Q: The target is the HTH rpiR-type domain-containing protein from Bacillales.

Target sequence: MTLNEQIKAKYIRLSKGQKIVAQYIIKQPKKITTESIARISEEIGVSESTIVRFCYAIDVNGFAALQERLRQDLKNPQVQQVESVLW

Starting minibinder: MSLLENGENLSERELAIFDRVYEEEKQALRRRFGGLSDRDIQRLFEALWPRIAARIEREMRAQ

Folding the sequences together gives this model.
């Protein structure tokens, strides 16, 4: 299961701030893998704690783990292309 | 952790406690390990998450 599939499965029940995090990951996946949690928090206007709660809400064990999962998904362009079309 | 199971339903009071403890614990790590990168500080924070989450839950239950 890709990270985008995990996000999609939980999306409707995410808080407003967590939905902002979800949308940013889908639109800017490479940025997520390279930027610190503090920079993302500043850029999208949600607290770092909201980003952490988002990770656990989608069954990912923290932001560093989320970055690694996303790096792995980005190595497979077919998976990324399908997810972008469906979302 | 019960926070992970019900995190999206936190009250404003509970969110404020979560945010405060999150920042306090991150700052304590930055002070103690000032030579580490932001990425390494985040990894340490996440390794300590069970303890930090337990503190958050205790403070939410305290009045």
């Amino acid at each position: 299961m890709t990270l985008n599939e995990q996000i999609k499965a939980k999306y409707i029940r995410l808080s407003k701030g967590q939905k902002i995090v979800a949308q940013y990951i889908i639109k800017q996946p490479k940025k997520i893998t390279t930027e610190s949690i503090a920079r993302i928090s500043e850029e999208i206007g949600v607290s770092e704690s909201t980003i952490v709660r988002f990770c656990y809400a989608i069954d990912v064990n923290g932001f560093a783990a989320l970055q690694e999962r996303l790096r792995q998904d980005l190595k497979n362009p077919q998976v990324q292309q399908v997810e972008s079309v469906l979302w | 952790m019960s926070l992970l199971e019900n995190g999206e339903n936190l009250s404003e009071r509970e969110l404020a406690i979560f945010d405060r403890v999150y920042e306090e614990e991150k700052q304590a790590l930055r002070r103690r390990f000032g030579g580490l990168s932001d990425r390494d500080i985040q990894r340490l924070f996440e390794a300590l998450w069970p303890r930090i989450a337990a503190r958050i839950e205790r403070e939410m239950r305290a009045q």

A: Every structure and binding outcome here is a computational prediction, and none comes from an assay.

Q: The binder's K26, in helix 1, forms a salt bridge with the target's E48. Is predicted binding tighter or looser after K26E?

A: Tighter, so this variant becomes the parent sequence. E26 sits near the like-charged E48, which hardly explains a gain. The pose shifts, however: the binder's L4 leaves target Y56, while its D38 meets target A38, and its R39 and Q42 hydrogen-bond to the target backbone at T34 and I37. That reseating may be the benefit.

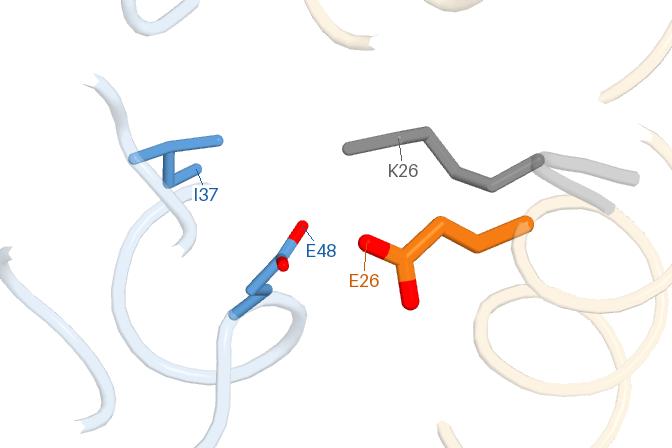
K26E near target I37 and E48, with the old side chain gray, the new one orange and target residues blue. The close-ups each come from a single predicted structure, whose polar contacts are dashed; some don't hold up in repeat predictions, and the text doesn't count them.

Q: D19, in the binder's helix 1, hydrogen-bonds to and rests against target S49, and makes a salt bridge with R53. Characterise the predicted effect of D19N.

A: Strongly unfavourable, and the swap is dropped. N19 hydrogen-bonds to both residues, but a neutral amide cannot form the salt bridge. The negative charge probably matters here.

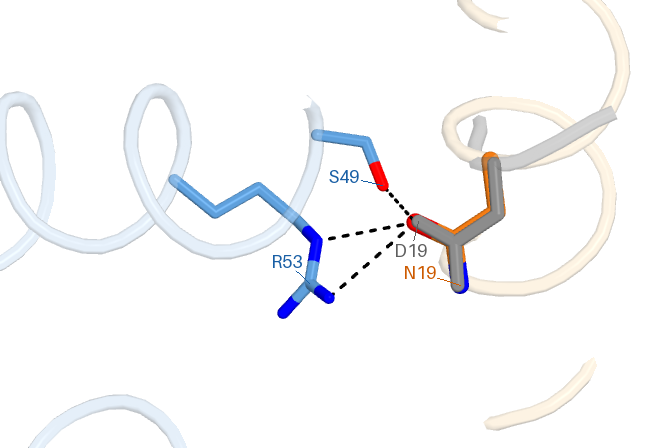
D19N beside target S49 and R53.

Q: The binder's F18, in helix 1, lies against target S49 and R53. Its Q42, in helix 2, contacts target I37 and F63 and hydrogen-bonds to Q67 and the I37 backbone. Is F18Y with Q42F expected to enhance or reduce affinity?

A: Expected to reduce it greatly, so the parent sequence stays. No reliable pose emerges. Phenylalanine cannot make glutamine's hydrogen bonds, and tyrosine's hydroxyl may not fit, but either swap could be responsible.

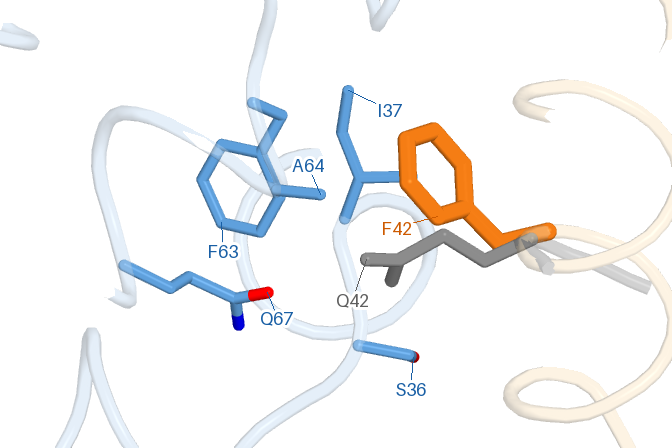
Q42F, overlaid on the earlier pose, with target S36, I37, F63, A64 and Q67.

Q: W49, in the binder's helix 2, presses against target V52 and Y56 and hydrogen-bonds to Y56. Does W49M improve predicted binding over the parent sequence?

A: No, it declines sharply, and W49 is kept. The variant has no dependable placement on the target. Methionine is hydrophobic too, but probably cannot replace the broad indole ring and its hydrogen bond.

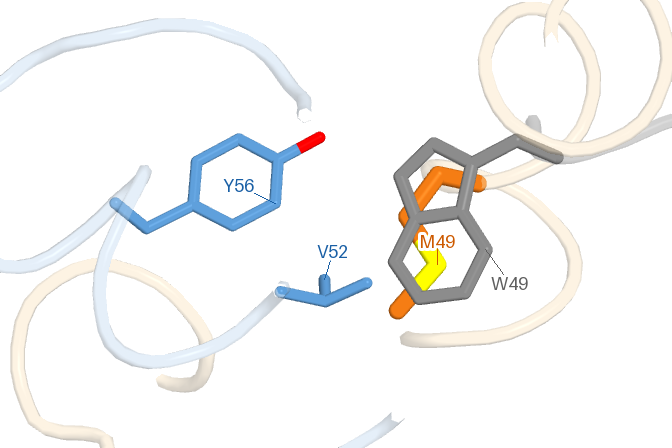
W49M beside target V52 and Y56.

Q: The binder's R39, in helix 2, hydrogen-bonds to the backbone of target T34. Imagine a version differing only by R39L. How would its predicted affinity compare?

A: Higher, and it becomes the parent sequence. L39 gives up that bond and settles against target S36. A compact nonpolar side chain may suit this spot better than a long, flexible, charged one.

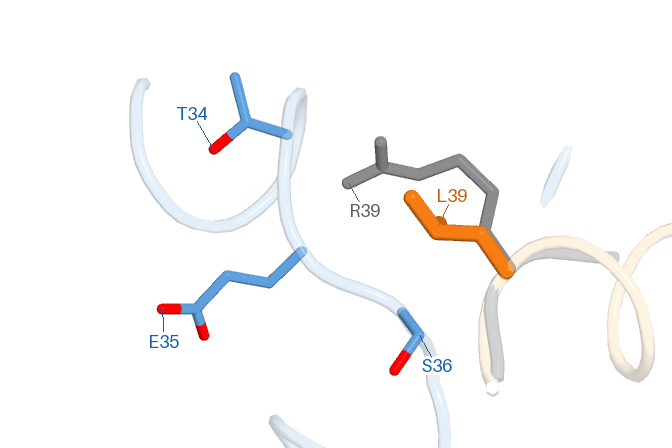
R39L beside target T34, E35 and S36.

Q: The binder's N9, in the N-terminal loop, has no lasting target contact, while its L15, in helix 1, leans on target R53. Is it correct that N9D with L15V is predicted to outperform the parent sequence?

A: Correct, and both swaps carry forward. V15 still meets R53, D9 just grazes target R13, and a salt bridge between binder E8 and target K10 disappears. Added negative charge may suit this basic patch, though neither swap can be credited alone.

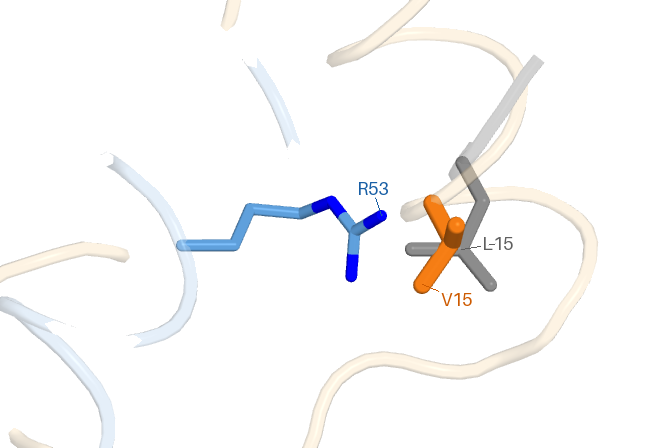
L15V beside target R53.

Q: The binder's loop residue E5 rests on target Y56 and N61, and its F18 now covers target S49, V52 and R53. Tighter or looser in the model after E5M with F18V?

A: Much looser, so neither is kept. The binder finds no convincing pose. Valine would leave much of the phenyl ring's space empty, a plausible cause, although E5M may contribute.

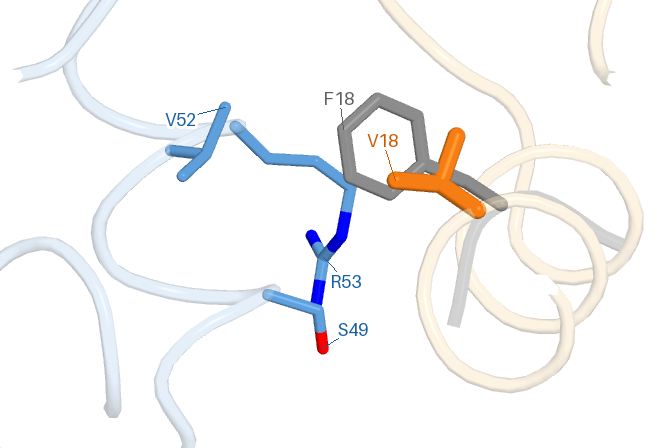
F18V, overlaid on the earlier pose, with target S49, V52 and R53.

Q: Binder D19 holds target S49 and R53, while binder Q42 contacts target I37 and F63 and hydrogen-bonds to the I37 backbone. What is the predicted effect of D19T with Q42L?

A: Very unfavourable, and the parent sequence stands. The complex cannot be modelled with confidence. Threonine lacks the charge for R53 and leucine's side chain cannot hydrogen-bond, so either loss might account for it.

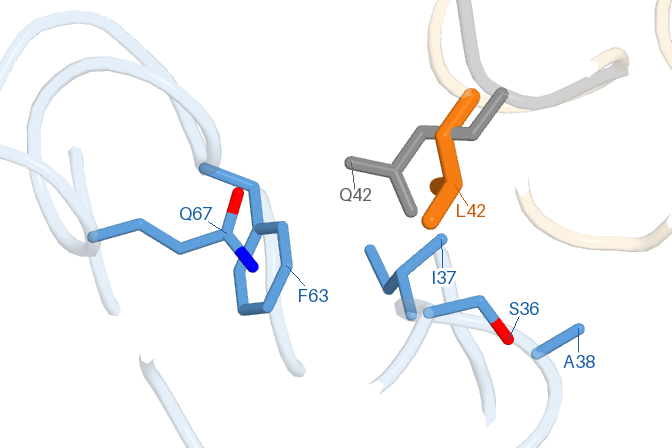
Q42L, overlaid on the earlier pose, with target S36, I37, A38, F63 and Q67.

Q: The binder's loop residue L4 touches target Y56, and its D19 still pairs with target S49 and R53. Is L4N with D19E expected to be affinity-enhancing or affinity-reducing?

A: Expected to be reducing, so both are set aside. E19 keeps the salt bridge, but its hydrogen bond moves from S49 to target S47. N4 still touches Y56, while binder E5 loses Y56 and N61. The longer acid may fit less well, or the loop may miss its leucine.

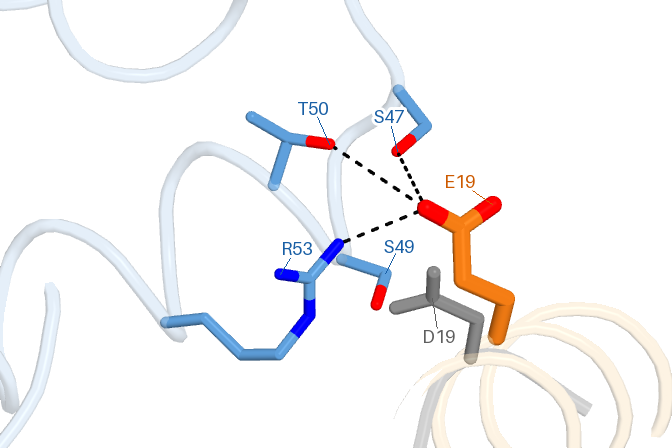
D19E among target S47, S49, T50 and R53.

Q: E8, in the binder's loop, now has no stable contact with the target. Does E8L improve predicted binding?

A: No, it is on a par, and the parent sequence is unchanged. L8 nestles against target K10, R13 and A57. Binder L3 gains target Y56 and L4 gains N61, but E5 loses both, so the gains and losses may cancel.

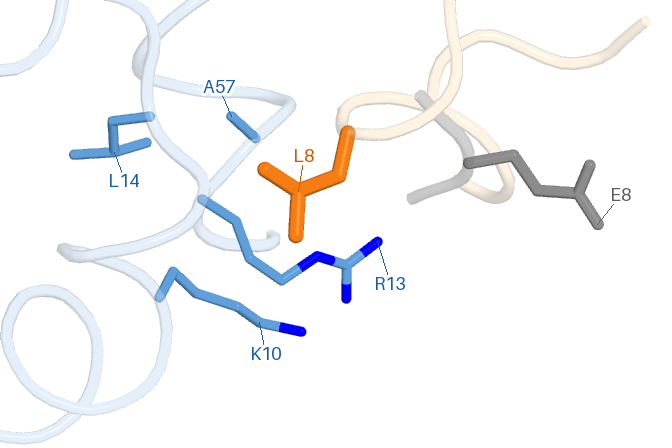
E8L with target K10, R13, L14 and A57, the old binder overlaid on the new pose.

Q: The binder's Y22, in helix 1, hydrogen-bonds to target E48 and lies across E48, S49 and V52. Its L39 rests on target S36. How would predicted affinity compare with Y22H and L39A?

A: Far lower, and neither is adopted. The binder docks differently: H22 touches target S15 and hydrogen-bonds to the R13 backbone, while A39 meets target Y56. Shrinking both side chains probably removes support for the earlier pose, though their shares are unknown.

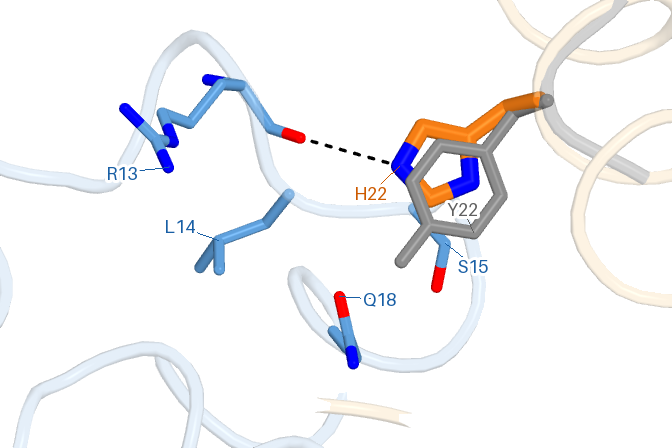
Y22H with target R13, L14, S15 and Q18, the old binder overlaid on the new pose.

Q: Together, binder D19 and Y22 engage target E48, S49, V52 and R53. Is D19N with Y22L predicted to outperform the parent sequence?

A: No, it underperforms by a wide margin and is discarded. No trustworthy pose appears. Leucine lacks the hydroxyl that can bond to E48, but D19N was already very damaging alone, so this says little about Y22L.

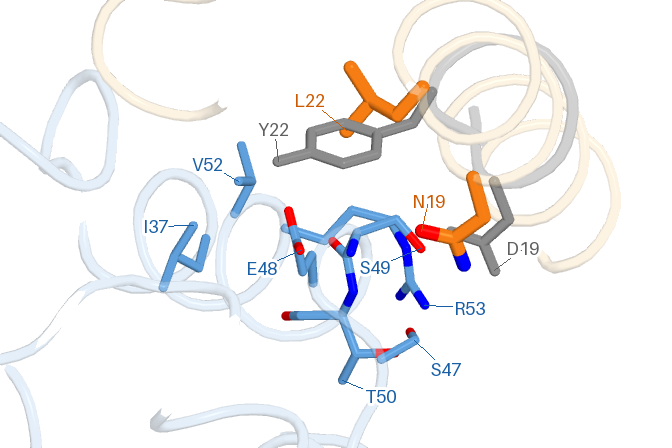
Y22L and D19N, overlaid on the earlier pose, with target I37, S47, E48, S49, T50, V52 and R53.

Q: The binder's E8 has no firm partner, and its E46, in helix 2, touches target A64. Is modelled binding tighter or looser after E8L with E46D?

A: Tighter, making this the parent sequence. L8 again meets target K10, R13 and A57, with the same exchange of loop contacts. D46 stays on A64, and binder Q42 adds target S36. Since E8L alone was neutral, the shorter acid seems to make the difference, perhaps in concert with L8, by letting helix 2 sit more snugly.

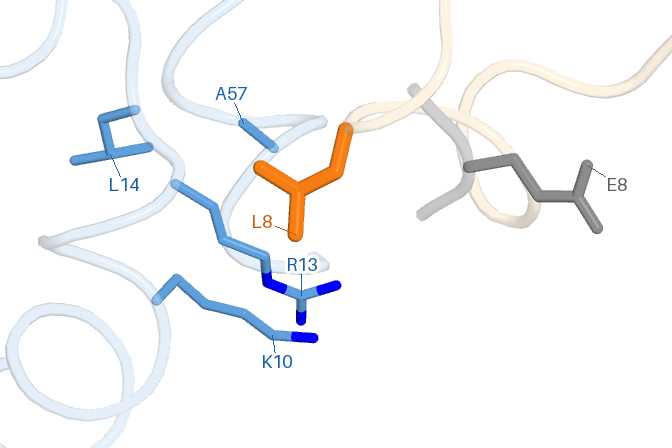
E8L beside target K10, R13, L14 and A57, with the old binder overlaid on the new pose.

Q: The binder's loop residue G7 only brushes target Y56 and A57, and its E26 remains near the like-charged target E48. Characterise the predicted effect of G7I with E26M.

A: Unfavourable, so both are dropped. I7 sits against Y56 and A57, M26 scarcely reaches E48, and binder R30 forms a salt bridge with E48. Among other changes, binder L3, L4 and L8 lose target Y56, N61 and K10 respectively, which may outweigh the gains.

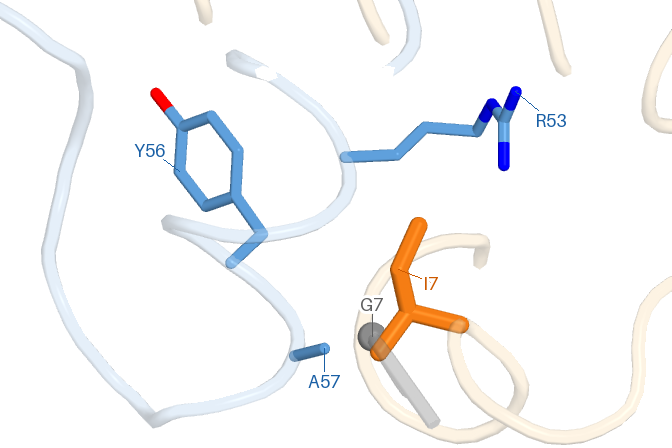
G7I beside target R53, Y56 and A57.

Q: Is E26M alone, replacing the binder's acid near target E48, expected to enhance or reduce affinity?

A: Expected to reduce it greatly, so E26 stays. M26 again hardly touches E48, and binder R30 pairs with it. The loop rearranges too, with binder L3 and L4 leaving target Y56, and L4 leaving N61. Glutamate beats both lysine and methionine here, possibly through the overall pose, as its own contacts offer no explanation.

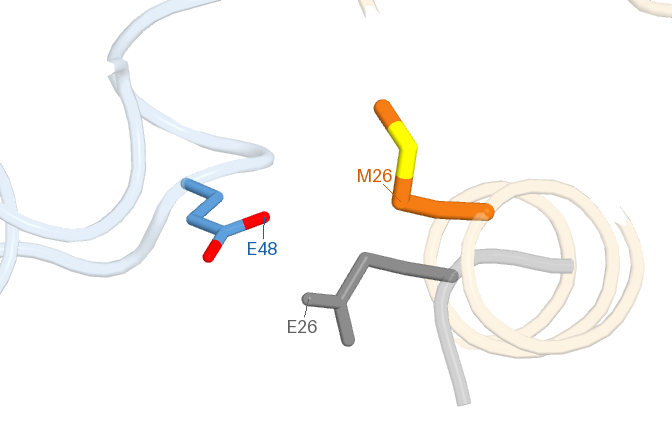
E26M beside target E48.

Q: Binder G7 skims target Y56 and A57, while binder E57, in helix 2, makes no regular target contact. Does G7I with E57D improve predicted binding?

A: No, it declines, and the parent sequence holds. D57 stays off the target. I7 contacts target R53, Y56 and A57, but the binder's L3, L4 and L8 each lose a partner again. Isoleucine may crowd the loop, or aspartate, a poorer helix former, may weaken helix 2.

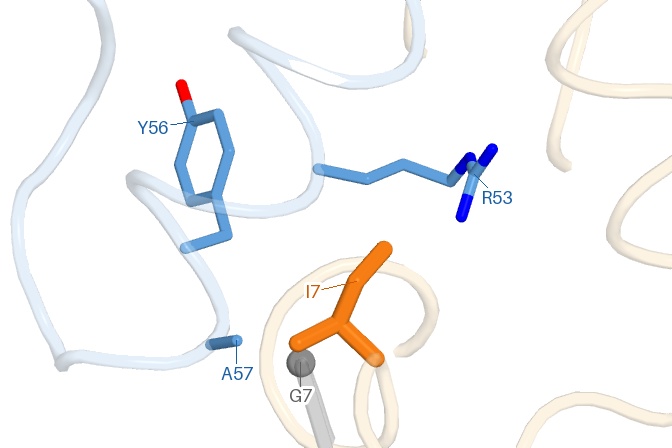
G7I with target R53, Y56 and A57.

Q: The binder's Q42 now contacts target S36, I37 and F63 and hydrogen-bonds to Q67 and the I37 backbone. Its G7 is in slight contact with target Y56 and A57. How would predicted affinity compare with G7I and Q42G?

A: Lower, so neither carries forward. I7 again meets target R53, Y56 and A57, but G42 holds on to nothing. Binder D46 also loses target A64, and L8 loses K10. Removing glutamine's network is a likely cost, though it is not isolated here.

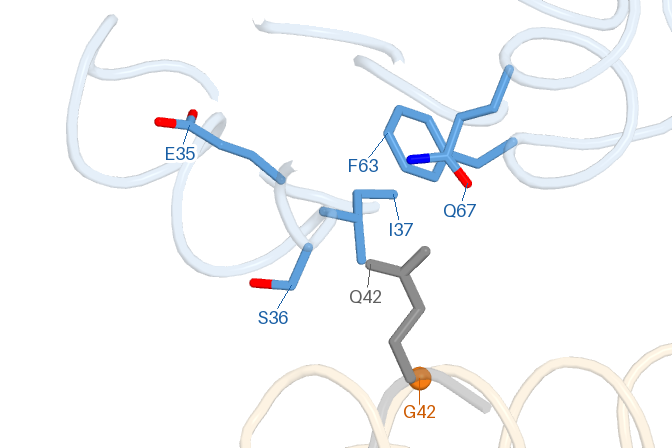
Q42G among target E35, S36, I37, F63 and Q67.

Q: In the binder's loop, L3 rests on target Y56, and G7 lightly touches Y56 and A57. Is L3V with G7I predicted to outperform the parent sequence?

A: No, it is about level, and the parent sequence is retained. I7 covers target R53, Y56 and A57, while V3 has no lasting contact. Binder L4, L8 and V15 lose target N61, K10 and R53 respectively. The new packing seems merely to replace the old.

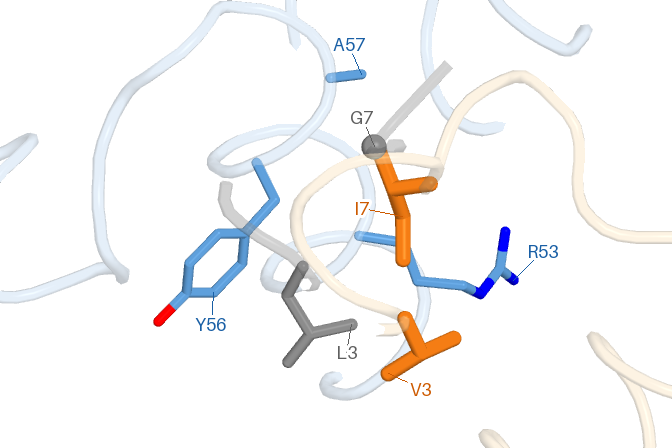
G7I and L3V with target R53, Y56 and A57.

Q: Which design is best overall?

A: The one carrying E8L, N9D, L15V, K26E, R39L and E46D. It is predicted to bind far better than the starting design, with a confidently modelled interface.

Final sequence: MSLLENGLDLSEREVAIFDRVYEEEEQALRRRFGGLSDLDIQRLFDALWPRIAARIEREMRAQ

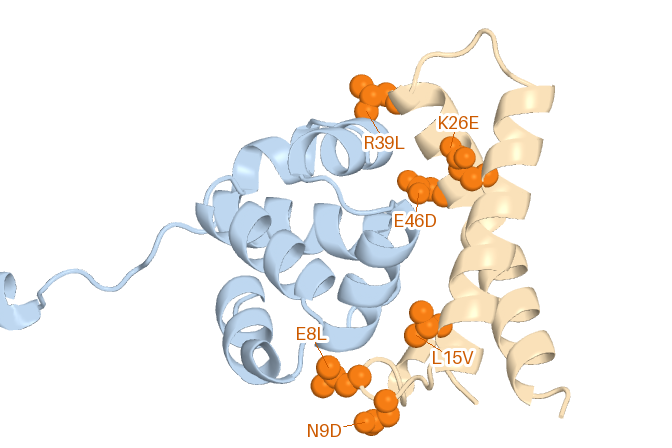
The final complex, with the target pale blue, the binder pale orange and side chains that differ from the start as orange spheres.

Q: What does this target want from a binder?

A: The predictions favour aromatic side chains along the target helix running from E48 to Y56, with an acid facing R53. The clearest evidence is for the binder's W49, on target V52 and Y56, and its D19, on target S49 and R53. Binder F18 and Y22 cover the same helix, and its Q42 supplies hydrogen bonds to target Q67 and the I37 backbone. All three look worth keeping, though each was changed only alongside another swap.

Around that core, the predictions favour binder L39 against target S36, the short acid D46 at target A64, and E26 despite the nearby target E48. The binder's loop leucines 3, 4 and 8 spread over target Y56, N61, K10 and R13, while D9 and V15 are supported only as a pair.

The predictions argue against neutralising binder positions 19 or 26, shrinking the aromatics or stripping the amide from position 42. Extra bulk at position 7 brings no predicted gain in any pairing tried, perhaps because its new contacts displace existing ones.